The target is a CsbD-like domain-containing protein.

Target sequence: MSIGDKAEKLGGKIKEGVGKLTDNERLEHEGKADQTKADMREAAEEAGKSVKEAGDRVLGSVQDAKRDRH

Starting minibinder sequence: HSPYDEFFASPSSQRLIREIASDILELYRENGGDTAYVHFKAIFREVIRLMGKRPLVLDIIRRIAEDLKNSDSPDAQRAGRMLEAIARDLQ

A model of the two together, with the target as the first chain:
Amino acid sequence: MSIGDKAEKLGGKIKEGVGKLTDNERLEHEGKADQTKADMREAAEEAGKSVKEAGDRVLGSVQDAKRDRH
Amino acid sequence: HSPYDEFFASPSSQRLIREIASDILELYRENGGDTAYVHFKAIFREVIRLMGKRPLVLDIIRRIAEDLKNSDSPDAQRAGRMLEAIARDLQ
């Protein structure tokens, strides 16, 4: 998880906790939503890395094949 | 003393403060004090904006800083001083 994602998740924990302690249901739910959004962003980042790594491996194999034709 | 002393005496408030302090210390260690300062200042500024309760949020920051400064860890003590600087800047 990037520092930006970790910071957003921690901000959400703060909102949720303070919302619970002050009986502010809207703030509590915003905090939970922020945490979910950060977790979803992290998951999308990991999925994107996997796709890029697979693509780079395929591209490298094609380039290696061209080179080896000598 | 804070007008929120009874709020902070609750076990739930104390648990929240300890959890946040631990998370702040982790990010401080992973990213360095200058990076941590920028991110945590932005976080607490946003919390103040959304809640509209500046005195309470500042007191939360100060309680977290106090918890970190009471640690024997030099990194925790530095992170606590960072939070005190943030509270001054947001006041």

All structures and binding outcomes described here are computed predictions, and none has been measured.

What happens when the starting binder, the initial reference, takes F7I/E30H?

The predicted stability of the complex stays about the same, and the reference stands. In helix 1, binder Phe7 rests on target Leu21 and Thr22, whereas the smaller Ile7 only grazes Leu21. In helix 2, His30 gives up the salt bridge that binder Glu30 makes with target Lys6. Neither original contact seems essential, although shifts in packing elsewhere may compensate.

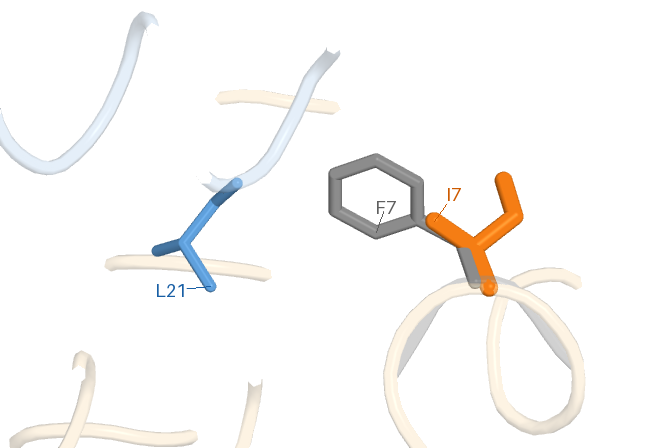
F7I beside target Leu21, with the old binder laid onto the new pose, the old side chain gray, the new one orange and the target residue blue. Here and below, any dashes link polar atoms that lie close in one sampled model; only those that persist from model to model count as bonds in the text.

How does D23Q/E30G, in helix 2, compare?

It is predicted to leave stability essentially unchanged and is not kept. Binder Asp23 touches target Leu10 and forms a salt bridge with Lys13; neutral Gln23 simply lies against both. Gly30 has no side chain to reach target Lys6. These salt bridges appear to add little, as is common for ion pairs exposed to water.

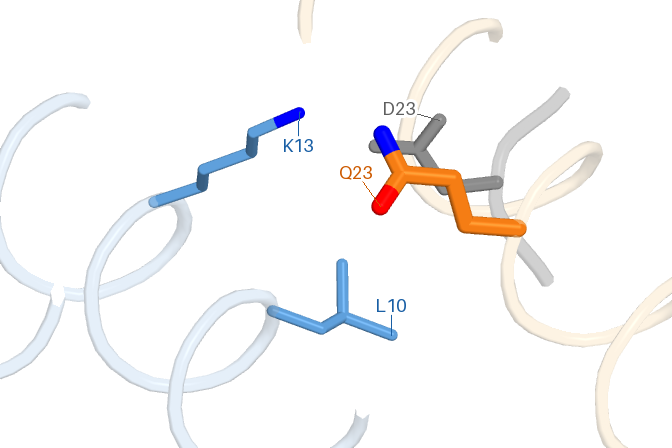
D23Q with target Leu10 and Lys13.

What does S12R do to the starting binder?

Little changes in predicted stability, so the reference remains. Binder Ser12, in helix 2, skims target Leu21. Arg12 makes fuller contact with that leucine but brings its positive charge near target Lys20, so repulsion may cancel the added packing.

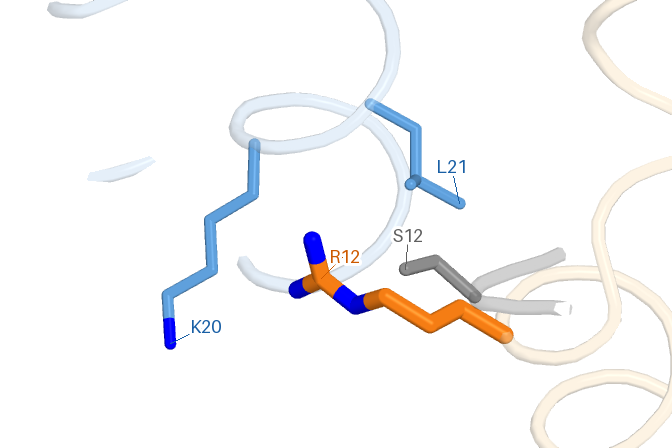
S12R with target Lys20 and Leu21.

What is the effect of L27F?

This mutation is predicted to stabilize the complex greatly, and the variant becomes the reference. Binder Leu27, in helix 2, meets target Lys6, while Phe27 extends across Lys6, Ala7 and Leu10. The broad ring probably fills the space over the small alanine and covers nonpolar surface on either side. Packing also shifts farther away, where binder Phe8 and Leu16 take over from Phe7 at target Leu21.

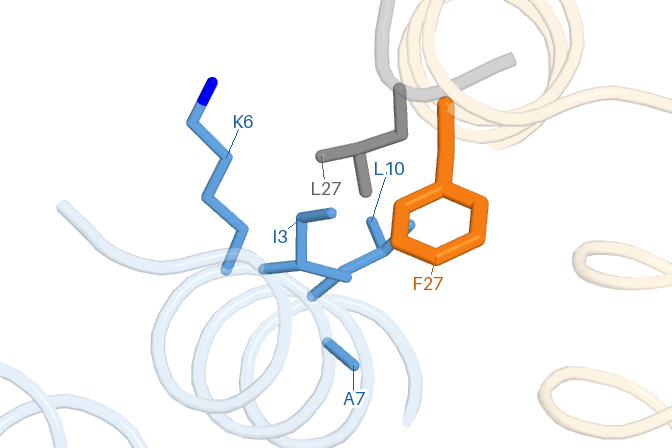
L27F with target Ile3, Lys6, Ala7 and Leu10.

With Phe27 in the binder, how does S12R fare?

Here it is predicted to stabilize the complex, and it joins L27F in the reference. Binder Ser12 has no lasting target contact in this background, whereas Arg12 donates a hydrogen bond to the backbone of target Lys20. The rearranged interface may let arginine approach the backbone instead of the lysine's charge, which would explain why the same mutation has different outcomes.

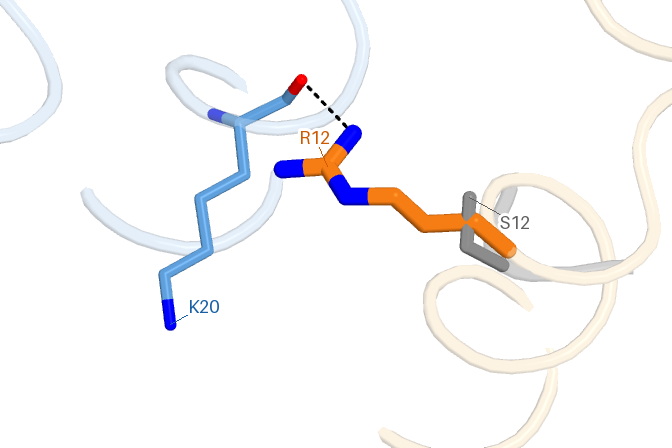
S12R with target Lys20.

What follows from L16Y/I43Y?

The pair is predicted to destabilize the complex severely and is discarded. In the reference, binder Leu16 in helix 2 lies against target Lys20 and Leu21, and binder Ile43 in helix 3 against target Gly11 and Ile14. The variant cannot be placed reliably on the target, so its contacts are unknown. Tyrosine may be too bulky or polar at one or both sites.

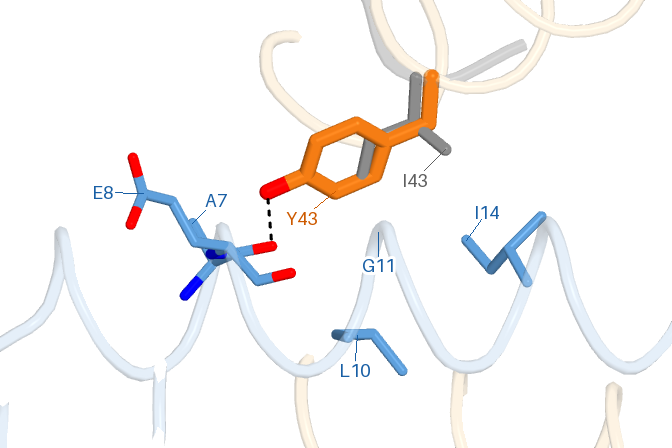
I43Y with target Ala7, Glu8, Leu10, Gly11 and Ile14.

How does the complex respond to H39A?

Its predicted stability holds roughly level, and the reference keeps His39. This helix 3 residue touches target Ala7, and the shorter alanine has no consistent partner. That contact therefore seems dispensable.

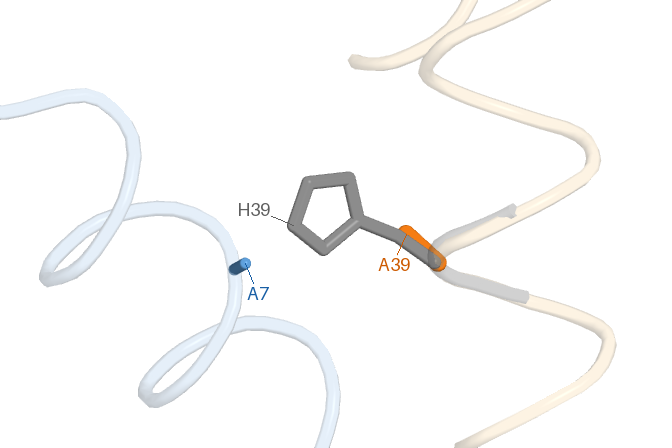
H39A with target Ala7.

Where does I24W/L50Y stand against the reference?

This variant is predicted to destabilize the complex and is set aside. Binder Ile24, in helix 2, sits against target Ile14, but Trp24 merely brushes Leu10. In helix 3, binder Leu50 contacts target Lys15, Leu27 and Glu30, while Tyr50 shifts to target Arg26 and Leu27. The large rings may fit less snugly than the aliphatic side chains, though their effects cannot be separated.

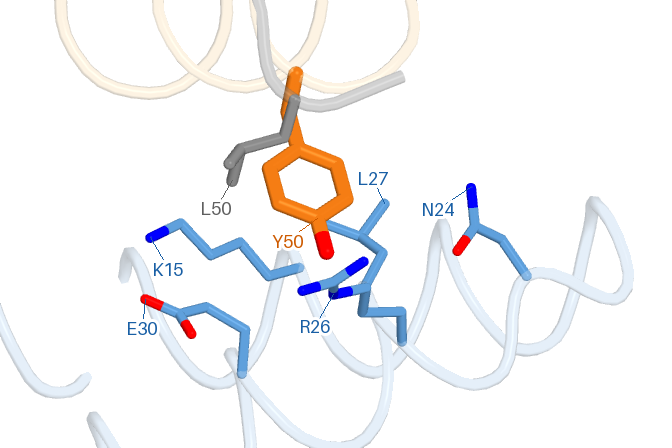
L50Y with target Lys15, Asn24, Arg26, Leu27 and Glu30.

What comes of combining mutations in helices 2 and 4, as in S13F/L56N?

Together they are predicted to destabilize the complex sharply, so neither is retained. Binder Phe13 leans on target Leu21, which Ser13 hardly reaches, but polar Asn56 loses the contact of Leu56 with target Thr22. The hydrogen bond from binder Arg12 to target Lys20 also disappears, and nearby packing is reshuffled. These losses may outweigh the new ring contact, and either mutation could be responsible.

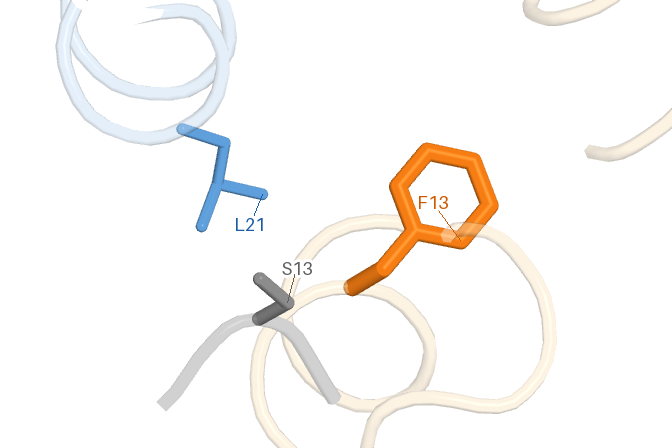
S13F with target Leu21.

How does S13R/I24N affect the complex?

The variant is predicted to stabilize it and becomes the reference, carrying both mutations along with S12R and L27F. Where Ser13 makes only glancing contact, binder Arg13 lies along target Leu21, hydrogen-bonds to its backbone and forms a salt bridge with target Asp23. Arginine suits this helix end, with its available carbonyl oxygens and adjoining acidic loop residue. Binder Asn24 only skims target Leu10 and Ile14, giving up the firmer hold of Ile24 on Ile14. This comparison alone cannot divide the credit.

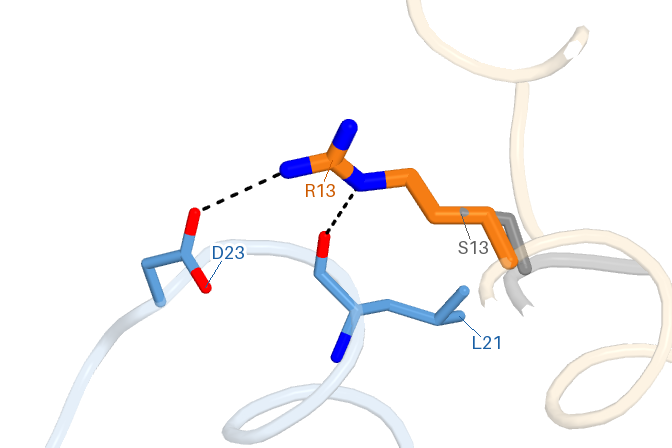
S13R with target Leu21 and Asp23.

What does Y4S/H39E bring?

The complex is predicted to be about as stable as before, and the reference is unchanged. Binder position 4 lies in a loop and has no steady partner on the target as tyrosine or serine. Binder Glu39 touches target Ala7 just as His39 does, so a negative charge appears tolerated there.

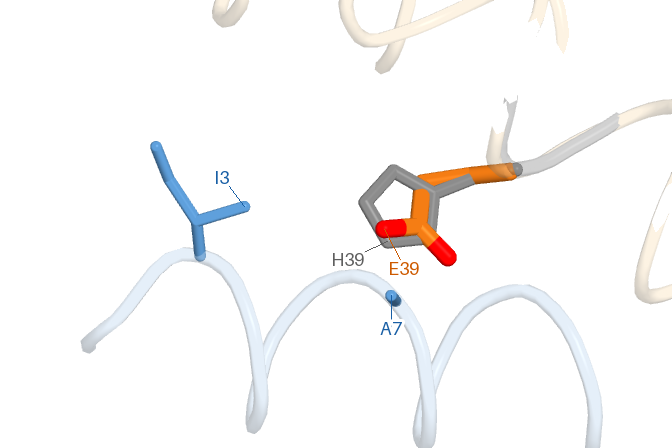
H39E with target Ile3 and Ala7.

And H39A, applied to the current reference?

Its predicted effect is again neutral, and it is not adopted. Binder Ala39 retains only a trace of the histidine's contact with target Ala7, supporting the idea that the ring contributes little.

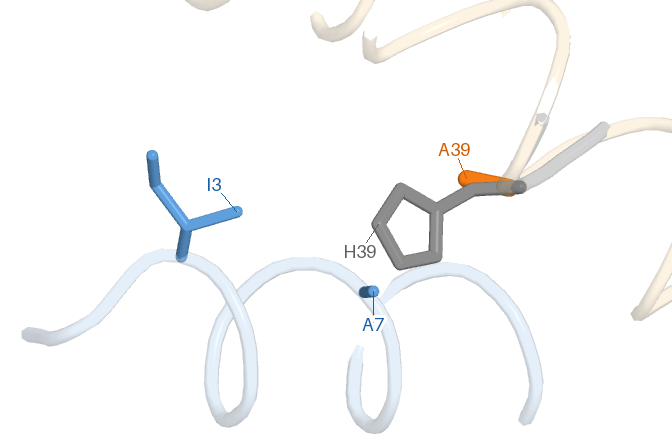
H39A with target Ile3 and Ala7.

What happens with I20F, in helix 2?

Phenylalanine is predicted to destabilize the complex, so isoleucine stays. Binder Ile20 rests on target Gly17 and Leu21, and Phe20 also reaches Ile14 and Val18. Some contacts form elsewhere, but binder Arg13, Asp23 and Phe27 lose their packing against target Leu21, Lys13 and Ala7, respectively. The larger ring may nudge helix 2 out of position, trading the fit of its neighbours for its own.

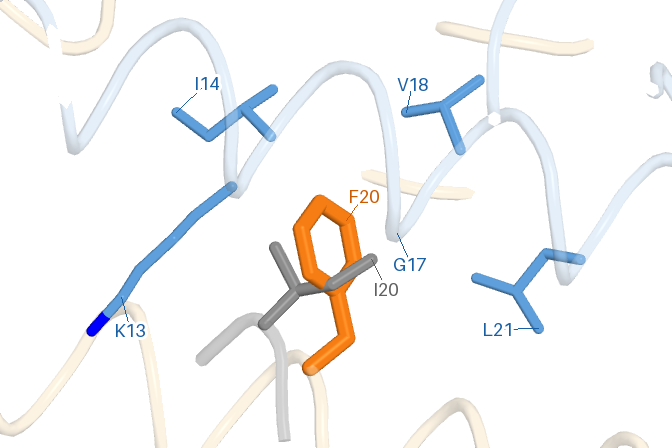
I20F with target Lys13, Ile14, Gly17, Val18 and Leu21.

What is the outcome of R13V?

It is predicted to destabilize the complex greatly, and the reference retains Arg13. Binder Val13 still touches target Leu21, but its side chain can supply neither the backbone hydrogen bond nor the salt bridge to target Asp23. Binder Phe8, Ile20 and Leu56 also lose contacts in this region. This single mutation isolates the arginine's importance and suggests that nonpolar contact cannot replace its polar interactions.

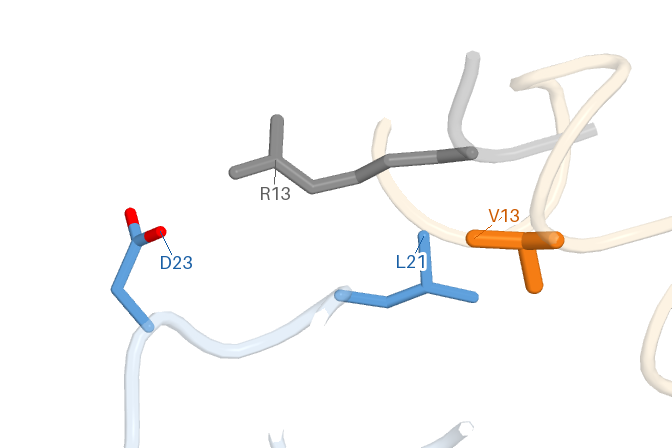
R13V with target Leu21 and Asp23.

How does H39Y compare with the reference?

No appreciable change in stability is predicted, and histidine remains. Binder Tyr39 keeps the contact with target Ala7 and extends to Ile3. The contacts do not explain why that extra reach brings no benefit.

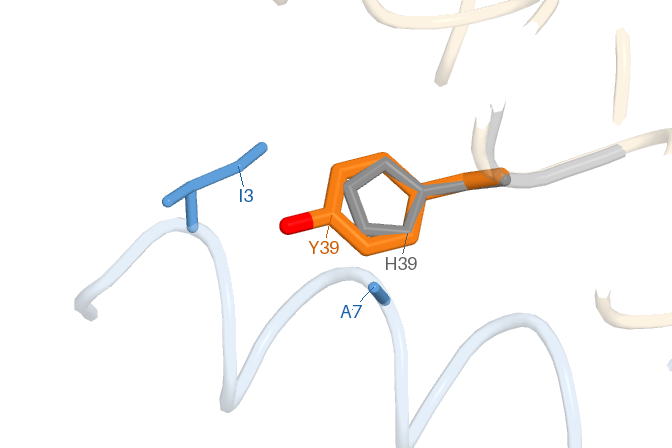
H39Y with target Ile3 and Ala7.

What does D23P/I60F do?

These mutations are predicted to destabilize the complex strongly and are dropped. In the reference, binder Asp23 lies against target Lys13, and binder Ile60, in helix 4, against target Val18 and Leu21. No trustworthy arrangement emerges for the variant. Proline could disrupt helix 2, since it lacks a backbone amide hydrogen, or phenylalanine could crowd the interface; neither cause is isolated.

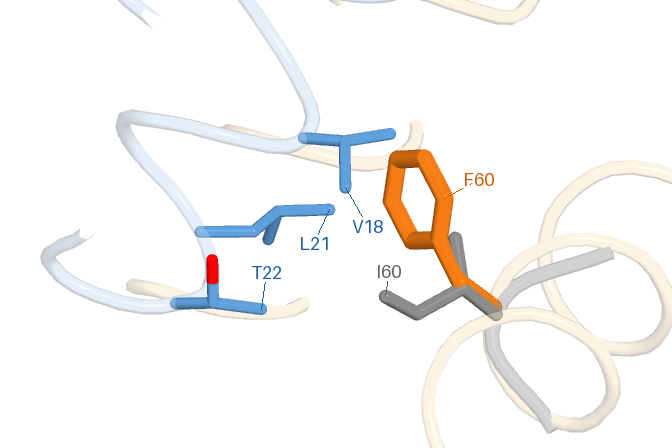
I60F with target Val18, Leu21 and Thr22, the variant laid onto the reference's pose.

What about K69R, in helix 4?

Predicted stability is much the same, and the mutation is not carried forward. Neither binder Lys69 nor Arg69 steadily engages the target, and the exchange preserves the positive charge.

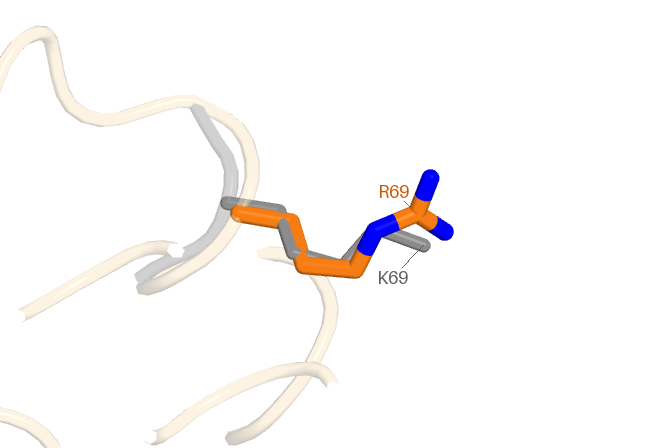
K69R, with no target residue close enough to be drawn.

The best design overall carries S12R/S13R/I24N/L27F. Relative to the starting binder, this combination is predicted to stabilize the complex greatly, and its interface is modelled with confidence.

Its sequence: HSPYDEFFASPRRQRLIREIASDNLEFYRENGGDTAYVHFKAIFREVIRLMGKRPLVLDIIRRIAEDLKNSDSPDAQRAGRMLEAIARDLQ

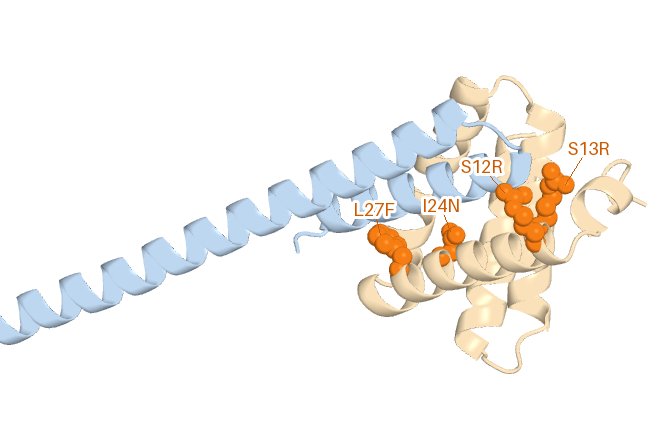
The whole final complex, with the target pale blue, the binder pale orange and the side chains that differ from the start as orange spheres.

The predictions favor a binder that covers the target's nonpolar helical face and makes polar contacts at the helix end. The clearest preferences are phenylalanine at binder position 27, spread over target Ile3, Lys6, Ala7 and Leu10, and arginines at positions 12 and 13. In the final model, these arginines hydrogen-bond to the backbone of target Lys20 and Leu21, respectively, and both pair with target Asp23.

Between and beside these anchors, the predictions favor aliphatic side chains of moderate size: binder Ile20 and, on the less direct evidence of paired mutations, Leu16, Ile43, Leu50, Leu56 and Ile60. Binder Asn24 is compatible with the best design, though its own contribution is untested. Position 39 accepts small, acidic or aromatic residues, and the starting salt bridges to target Lys6 and Lys13 seem optional. The predictions argue against stripping the polar contacts from binder position 13 or putting phenylalanine at 20. More tentatively, they disfavor aromatic rings at 16, 24, 43, 50 and 60, asparagine at 56, and proline within helix 2.